# Nanobody variants against an arginine-bearing surface of DNA ligase

An arginine projects from a helix of the target, DNA ligase, on a surface that also carries several acidic side chains. The binder was a nanobody, and each chain is numbered sequentially rather than by an antibody scheme. All structures and binding outcomes were computed, not measured.

Target sequence: MKELLEVKKIFDSLASTSSRKEKERILEKYKNNRMFVECLQFLLDSNILTGISKNKICKNLNNTSHNELENIYDMLDYLIKNNTGRNIDVKTIQVFASKDEKLKDFIFNLATKSIKLGITYKTVDKIMPGLII

Starting nanobody: EVKLVESGGGLVQPGGSLRLSCAASGFTGTFRMMGWYRQTPGKQRDLVADILGEGYGFYGDSVKGRFTISRDNTKNTVYLQMNSLKPEDTAVYYCAALAPSSGGNYYWGQGTQVTVSS

Predicted starting complex, target first:
């Protein structure tokens, strides 16, 4: 979770600037951070659909079973595999996000693919050629 | 259905070079990831290098600067150019691939032996 908090800060930095050059500098600085790059690919790959909306991720699901996720990579793989937004899927993400309150909103926004970075695919491809299919 | 076939392994002297190839069949799309892992007896498989998407590569720390991974997306084939080989690189090298719609399931090849010895 500490490493994921660092990745969250990278995304926050990208979202907080309107400067294309500053966005490129941030991407260049972190282009070798595996966790950041996998999260970025997941967010930007239009072929990945999770089926979980902002409304769904906030549902009260008290009596719903869930799966255990150990880390962010498990979550990314889970959502690629389970992409229809079933209650068990939503609950699984809710339980994972509850493990660290500082990361909850980031995890929800990643799982719903609602993080707005203000970067184009061309900008990402310039710095990280071939990352986005 | 999906099959990964490795080739290019063998015996080489320290400082030598080898080029591994892995061809995928039974899949017509683009794999989300293709790459190479290696395993020595009594140890876990370790990432050597992989390509995310169409060409974005990552390398294990012990091979950075010596190994180069590349991909021919028109043939679903991944290559590993191994230069400046060391005895520590001796292992069985496995090709791995992840399809976008496979639900996170990796496909594995049978492995190819690489031996670096005087």
């Amino acid at each position: 979770m500490k490493e994921l908090l660092e990745v969250k800060k990278i995304f926050d930095s990208l979202a907080s600037t309107s400067s294309r050059k500053e966005k490129e500098r941030i991407l260049e600085k972190y282009k070798n951070n595996r966790m950041f790059v996998e999260c970025l690919q997941f967010l930007l790959d239009s072929n990945i659909l999770t089926g979980i909306s902002k409304n769904k991720i906030c549902k009260n699901l008290n009596n719903t079973s869930h799966n255990e996720l150990e880390n962010i990579y498990d979550m990314l793989d889970y959502l690629i595999k389970n992409n229809t937004g079933r209650n068990i899927d939503v609950k699984t993400i809710q339980v994972f996000a509850s493990k660290d309150e500082k990361l909850k909103d980031f995890i929800f926004n990643l799982a719903t693919k609602s993080i707005k970075l203000g970067i184009t695919y061309k900008t990402v491809d310039k710095i990280m050629p071939g990352l986005i299919i | 259905e999906v099959k990964l076939v490795e080739s290019g392994g063998g015996l080489v002297q320290p400082g030598g070079s080898l080029r591994l190839s892995c061809a995928a069949s039974g899949f017509t799309g683009t794999f989300r990831m293709m790459g190479w892992y290696r395993q020595t007896p009594g140890k876990q498989r370790d990432l050597v290098a992989d390509i995310l998407g169409e060409g974005y590569g990552f390398y294990g720390d012990s091979v950075k600067g010596r190994f180069t991974i590349s991909r021919d997306n028109t043939k679903n084939t991944v290559y590993l150019q191994m230069n400046s080989l060391k005895p520590e690189d001796t292992a069985v090298y496995y090709c791995a691939a992840l399809a976008p719609s496979s639900g996170g399931n990796y496909y594995w090849g049978q492995g190819t032996q690489v031996t670096v010895s005087s």

The starting design bound mainly through CDR2 in the model. Its D50 formed a salt bridge with that arginine, target R34, while its L52, Y56 and F58 lay against the surrounding helix and loops.

## 1. R32Y and G53N

Combining R32Y in CDR1 with G53N in CDR2 decreased predicted affinity. Both original residues had only grazed target Q41. The variant could not be placed reliably, so contacts did not explain the loss.

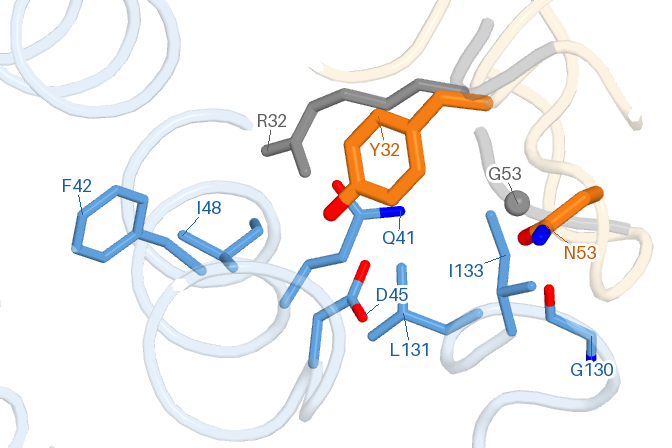
R32Y and G53N on the earlier pose near target Q41 and L131, with old side chains gray, new ones orange and target residues blue. Here and below, any dashes link polar atoms that lie close in one sampled model; some don't hold up in repeat predictions, and the text doesn't count them.

## 2. S101L

The CDR3 mutation S101L outperformed the start in silico and became the running best. Serine had no stable partner, whereas leucine rested against target D77 and Y78 and hydrogen-bonded to D77 through its backbone. The larger nonpolar side chain probably anchored CDR3 on this helix.

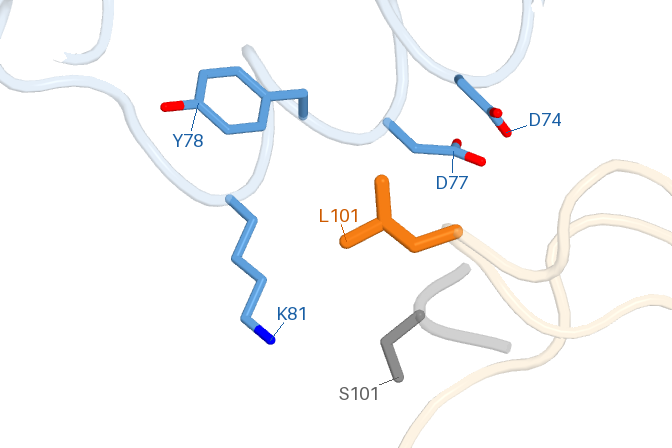
S101L near target D77 and Y78, with the old binder laid onto the new pose.

## 3. L101I and S102R

Together, L101I and S102R in CDR3 were predicted to be harmful. Isoleucine kept only a glancing contact with target D77, perhaps because it branches closer to the backbone. Where serine had brushed target D74, arginine reached Y73 and paired with E38, but also approached the positive R34. Either mutation could have been responsible.

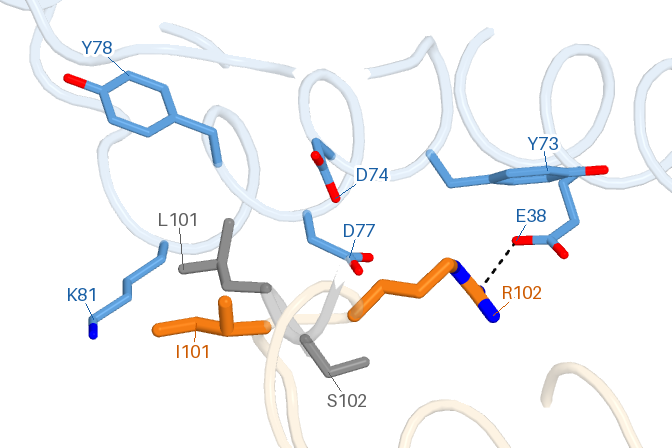
L101I and S102R with target E38, Y73, D77 and Y78.

## 4. E54N

Predicted affinity increased greatly with E54N in CDR2, which was carried forward. Glutamate had leaned on target I133; asparagine instead hydrogen-bonded to the backbone of target L131, suggesting that a short neutral amide suited this loop. Elsewhere, binder R32 and Y59 gained hydrogen bonds to target Y73 and N32, respectively.

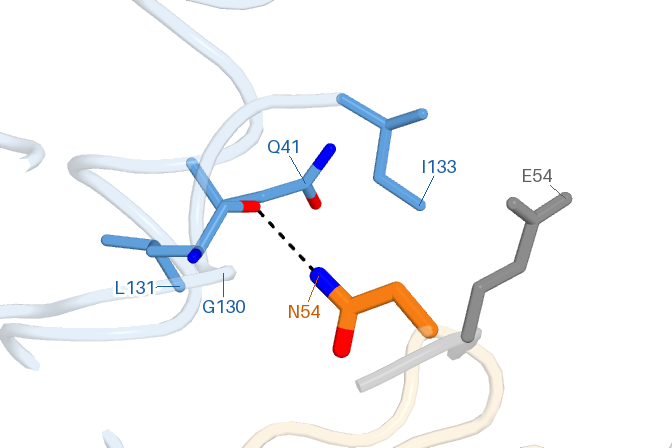
E54N with target G130, L131 and I133.

## 5. Y56H and G103R

The variant with Y56H in CDR2 and G103R in CDR3 underperformed badly in silico. Histidine retained tyrosine's contacts with target K31, V37, M128 and L131. Arginine gained a salt bridge to target E70 but gave up glycine's backbone hydrogen bond to D74. A disturbed CDR3 or the smaller ring may have been to blame.

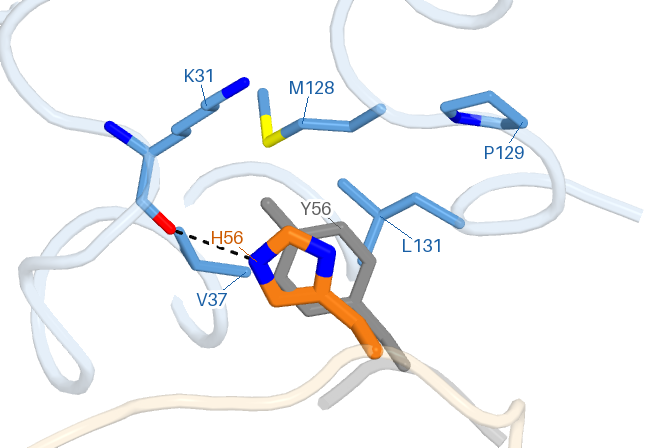
Y56H with target K31, V37, M128 and L131.

## 6. M33T and N54S

Pairing M33T in CDR1 with N54S in CDR2 left predicted affinity about unchanged, and neither was kept. Threonine largely lost methionine's packing against target R34, and serine bonded to target Q41 instead of the L131 backbone. A salt bridge gained between binder D50 and target R34 may have compensated.

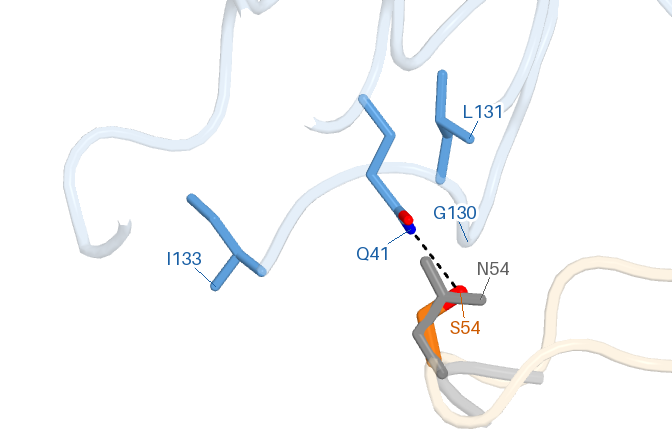
N54S with target Q41 and L131.

## 7. Y56E

Y56E in CDR2 was predicted to be very harmful. Tyrosine had covered target V37, M128 and L131 while hydrogen-bonding to the K31 backbone. No reliable binding geometry emerged for the variant, plausibly because a carboxylate is costly to bury against nonpolar side chains.

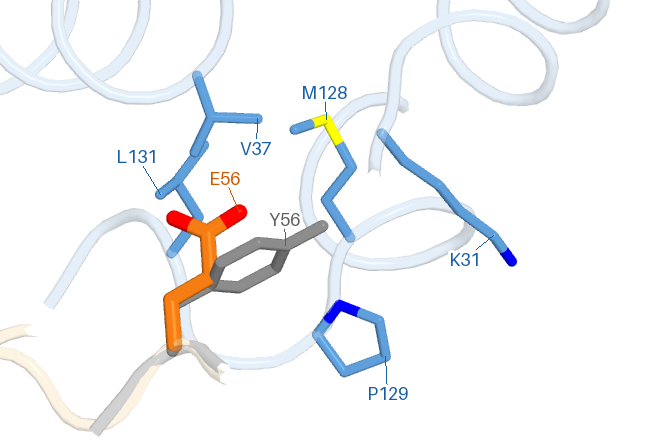
Y56E on the earlier pose, near target V37, M128 and L131.

## 8. R32F and L98K

With R32F in CDR1 and L98K in CDR3, predicted affinity decreased sharply. Binder R32 had formed salt bridges with target E38 and D77. The nanobody now sat differently, with phenylalanine against target V37, Q41, G130 and L131. Lysine paired with target E38, whereas leucine had only skimmed R34. Losing the arginine's bridges was a plausible cause, though not an isolated one.

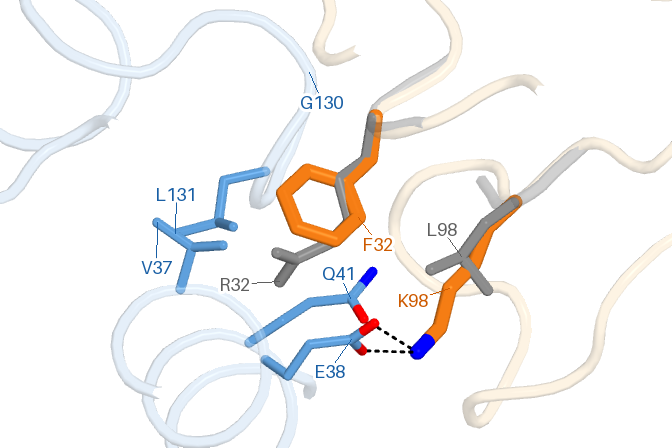
R32F and L98K near target V37, E38 and Q41, with the old binder laid onto the new pose.

## 9. M33V and G53P

M33V in CDR1 and G53P in CDR2 were jointly predicted to be helpful, and both entered the running best. Valine lay against target R34, as methionine had. Proline, like glycine, had no lasting contact but may have stiffened the loop. Binder D50 gained a salt bridge to target R34, and binder N54 a hydrogen bond to the target G130 backbone. The credit could not be divided.

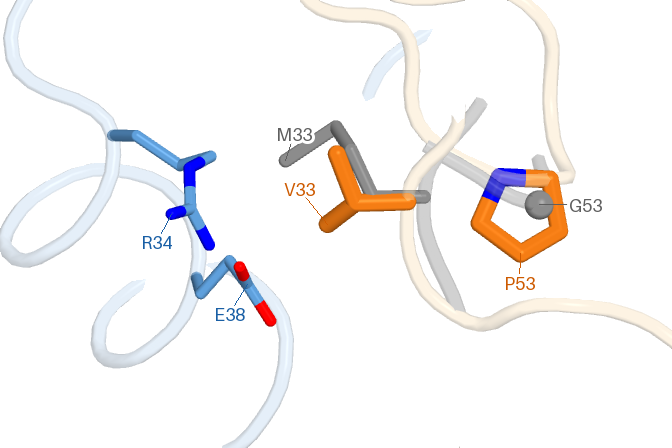
M33V and G53P with target R34 and E38.

## 10. L101K

On its own, L101K in CDR3 caused a large decrease in predicted affinity. Leucine had spanned target D74, D77 and Y78, while lysine lay only against K81. Binder S102 and G103 also lost their backbone hydrogen bonds to target D74. Despite the nearby acids, nonpolar fit apparently mattered more here than positive charge.

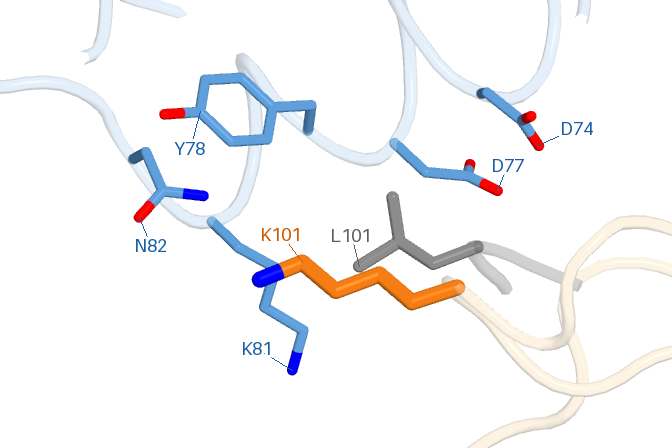
L101K with target D74, D77, Y78 and K81.

## 11. F58L

The CDR2 variant F58L underperformed the running best in silico. Leucine preserved contacts with target N32, R34 and V37 but no longer reached N33. The broad aromatic ring probably covered this junction of loop and helix more fully.

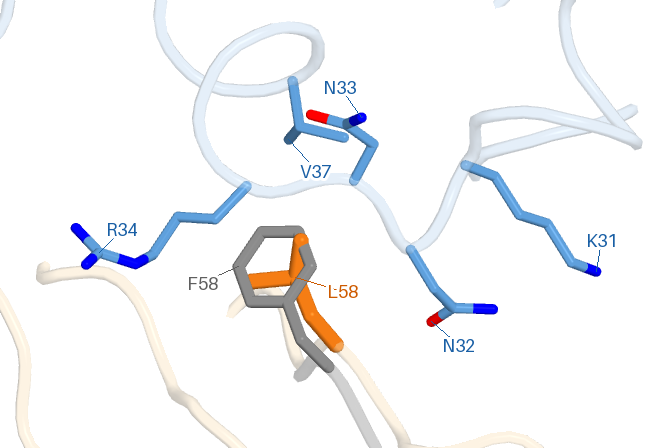
F58L with target N32, N33, R34 and V37.

## 12. D50Q and F58I

Predicted affinity decreased when CDR2 carried both D50Q and F58I. Neutral glutamine could not keep the salt bridge to target R34, and isoleucine, like leucine, missed target N33. Since replacing the ring alone had already been unfavorable, the cost of losing the charge remained uncertain.

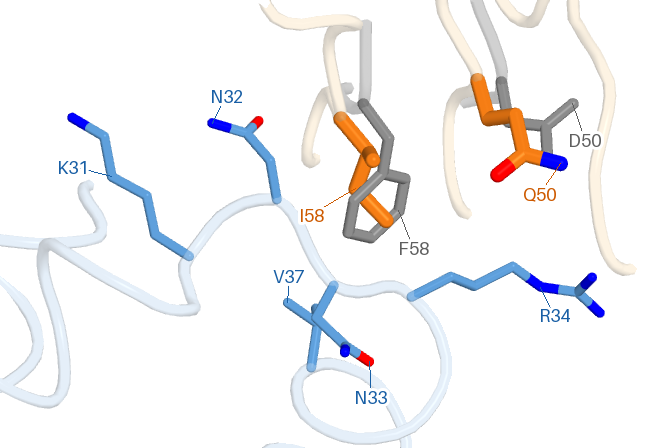
D50Q and F58I with target N33, R34 and V37.

## 13. N54S and N105T

The combination of N54S in CDR2 and N105T in CDR3 was predicted to be harmful. Serine exchanged hydrogen bonds to the backbone of target G130 and L131 for bonding to Q41. Neither residue at binder position 105 engaged the target steadily, which pointed toward position 54 without excluding an indirect effect of threonine.

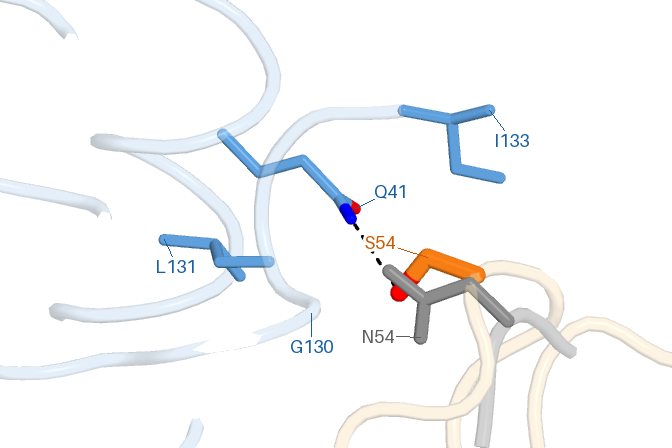
N54S with target Q41, G130 and L131.

## 14. N54E

Restoring the starting CDR2 residue through N54E decreased predicted affinity. Glutamate bonded to target Q41 and touched I133, but surrendered the hydrogen bonds to the G130 and L131 backbone. This agreed in direction with variant 4.

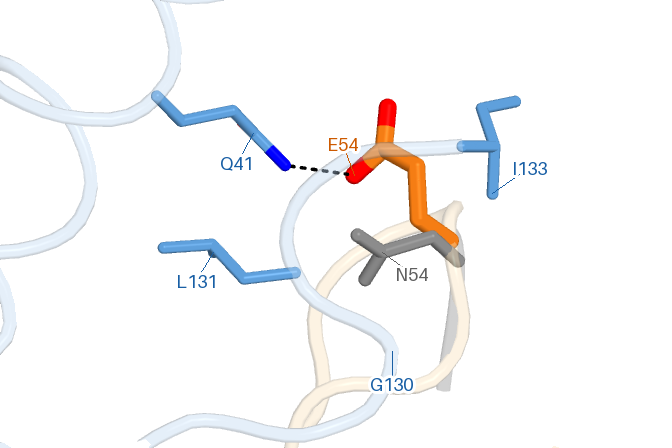
N54E with target Q41, G130, L131 and I133.

## 15. V33Y

In CDR1, V33Y underperformed by a wide margin in silico. Valine had rested on target R34, whereas tyrosine lay against E38 and hydrogen-bonded to it. Binder N54 lost its bond to target G130, and binder F58 its contact with target N33, suggesting that the bulky ring displaced CDR2.

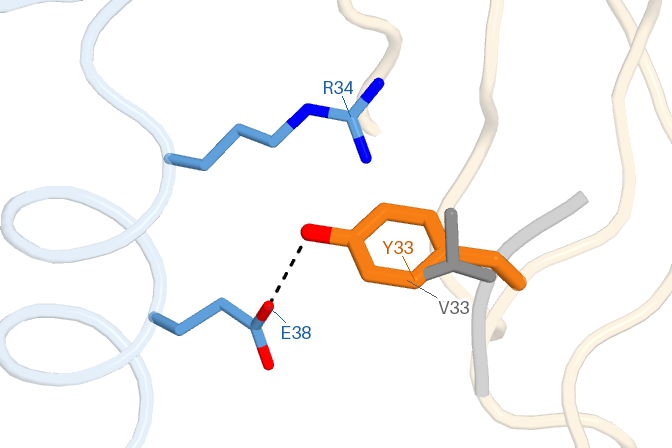
V33Y with target R34 and E38.

## 16. Y56K

Predicted affinity decreased steeply with Y56K in CDR2. Without tyrosine's ring on target V37, M128 and L131, the model found no dependable placement. Both charges had now fared poorly here, consistent with a preference for nonpolar packing.

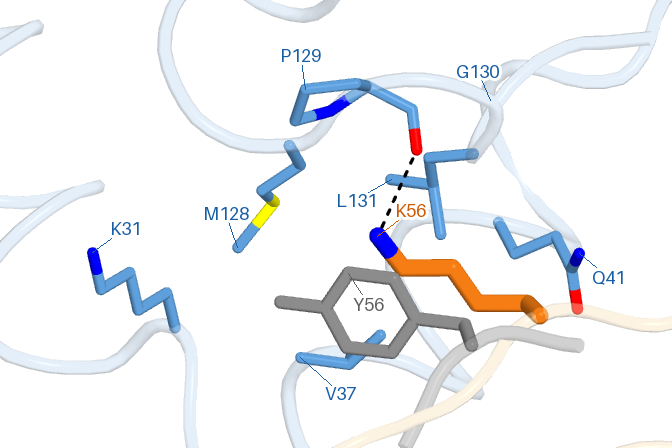
Y56K on the earlier pose, near target V37, M128 and L131.

## 17. N54E and Y106R

Together, N54E in CDR2 and Y106R in CDR3 were predicted to be harmless but offered no gain, so the running best stood. Glutamate again traded the target's backbone for Q41 and I133. Arginine replaced tyrosine's hydrogen bond to target R34 with a nearby like charge. Comparison with variant 14 implied that Y106R offset the cost of N54E, although the contacts did not show how.

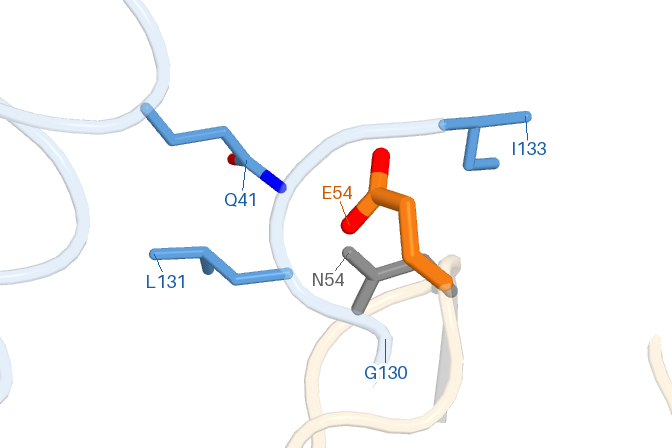
N54E with target Q41, L131 and I133.

## The best design and what the target favors

The overall best was variant 9, carrying M33V, G53P, E54N and S101L, with predicted affinity far above the start.

Final nanobody: EVKLVESGGGLVQPGGSLRLSCAASGFTGTFRVMGWYRQTPGKQRDLVADILPNGYGFYGDSVKGRFTISRDNTKNTVYLQMNSLKPEDTAVYYCAALAPLSGGNYYWGQGTQVTVSS

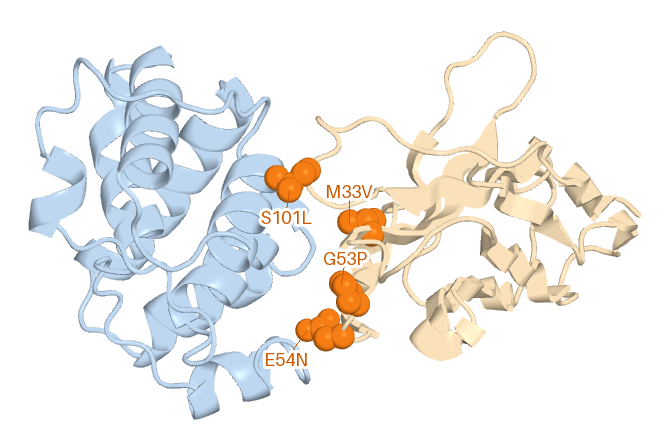
The final complex, with the target pale blue, the nanobody pale orange and side chains that differ from the start as orange spheres.

In CDR2, the predictions favor tyrosine at 56 over target V37, M128 and L131, and phenylalanine at 58 along the target stretch from N32 to V37. Asparagine at 54 suits the backbone of target G130 and L131, although serine and glutamate were tolerated in certain combinations. In CDR3, they favor leucine at 101 against target D74, D77 and Y78, with the adjoining backbone bonded to D74.

The preferred model also meets the target's charges, with binder R32 bridging target E38 and D77, and binder D50 pairing with target R34. A compact V33 on the binder rests on that arginine, and P53 may steady CDR2. The support for R32, D50 and P53 comes only from paired mutations.

The predictions argue against charge at binder position 56, lysine at 101, a bulky ring at 33 and aliphatic replacements at 58. New salt bridges or hydrogen bonds tended not to pay when they came at the expense of existing packing and backbone bonds.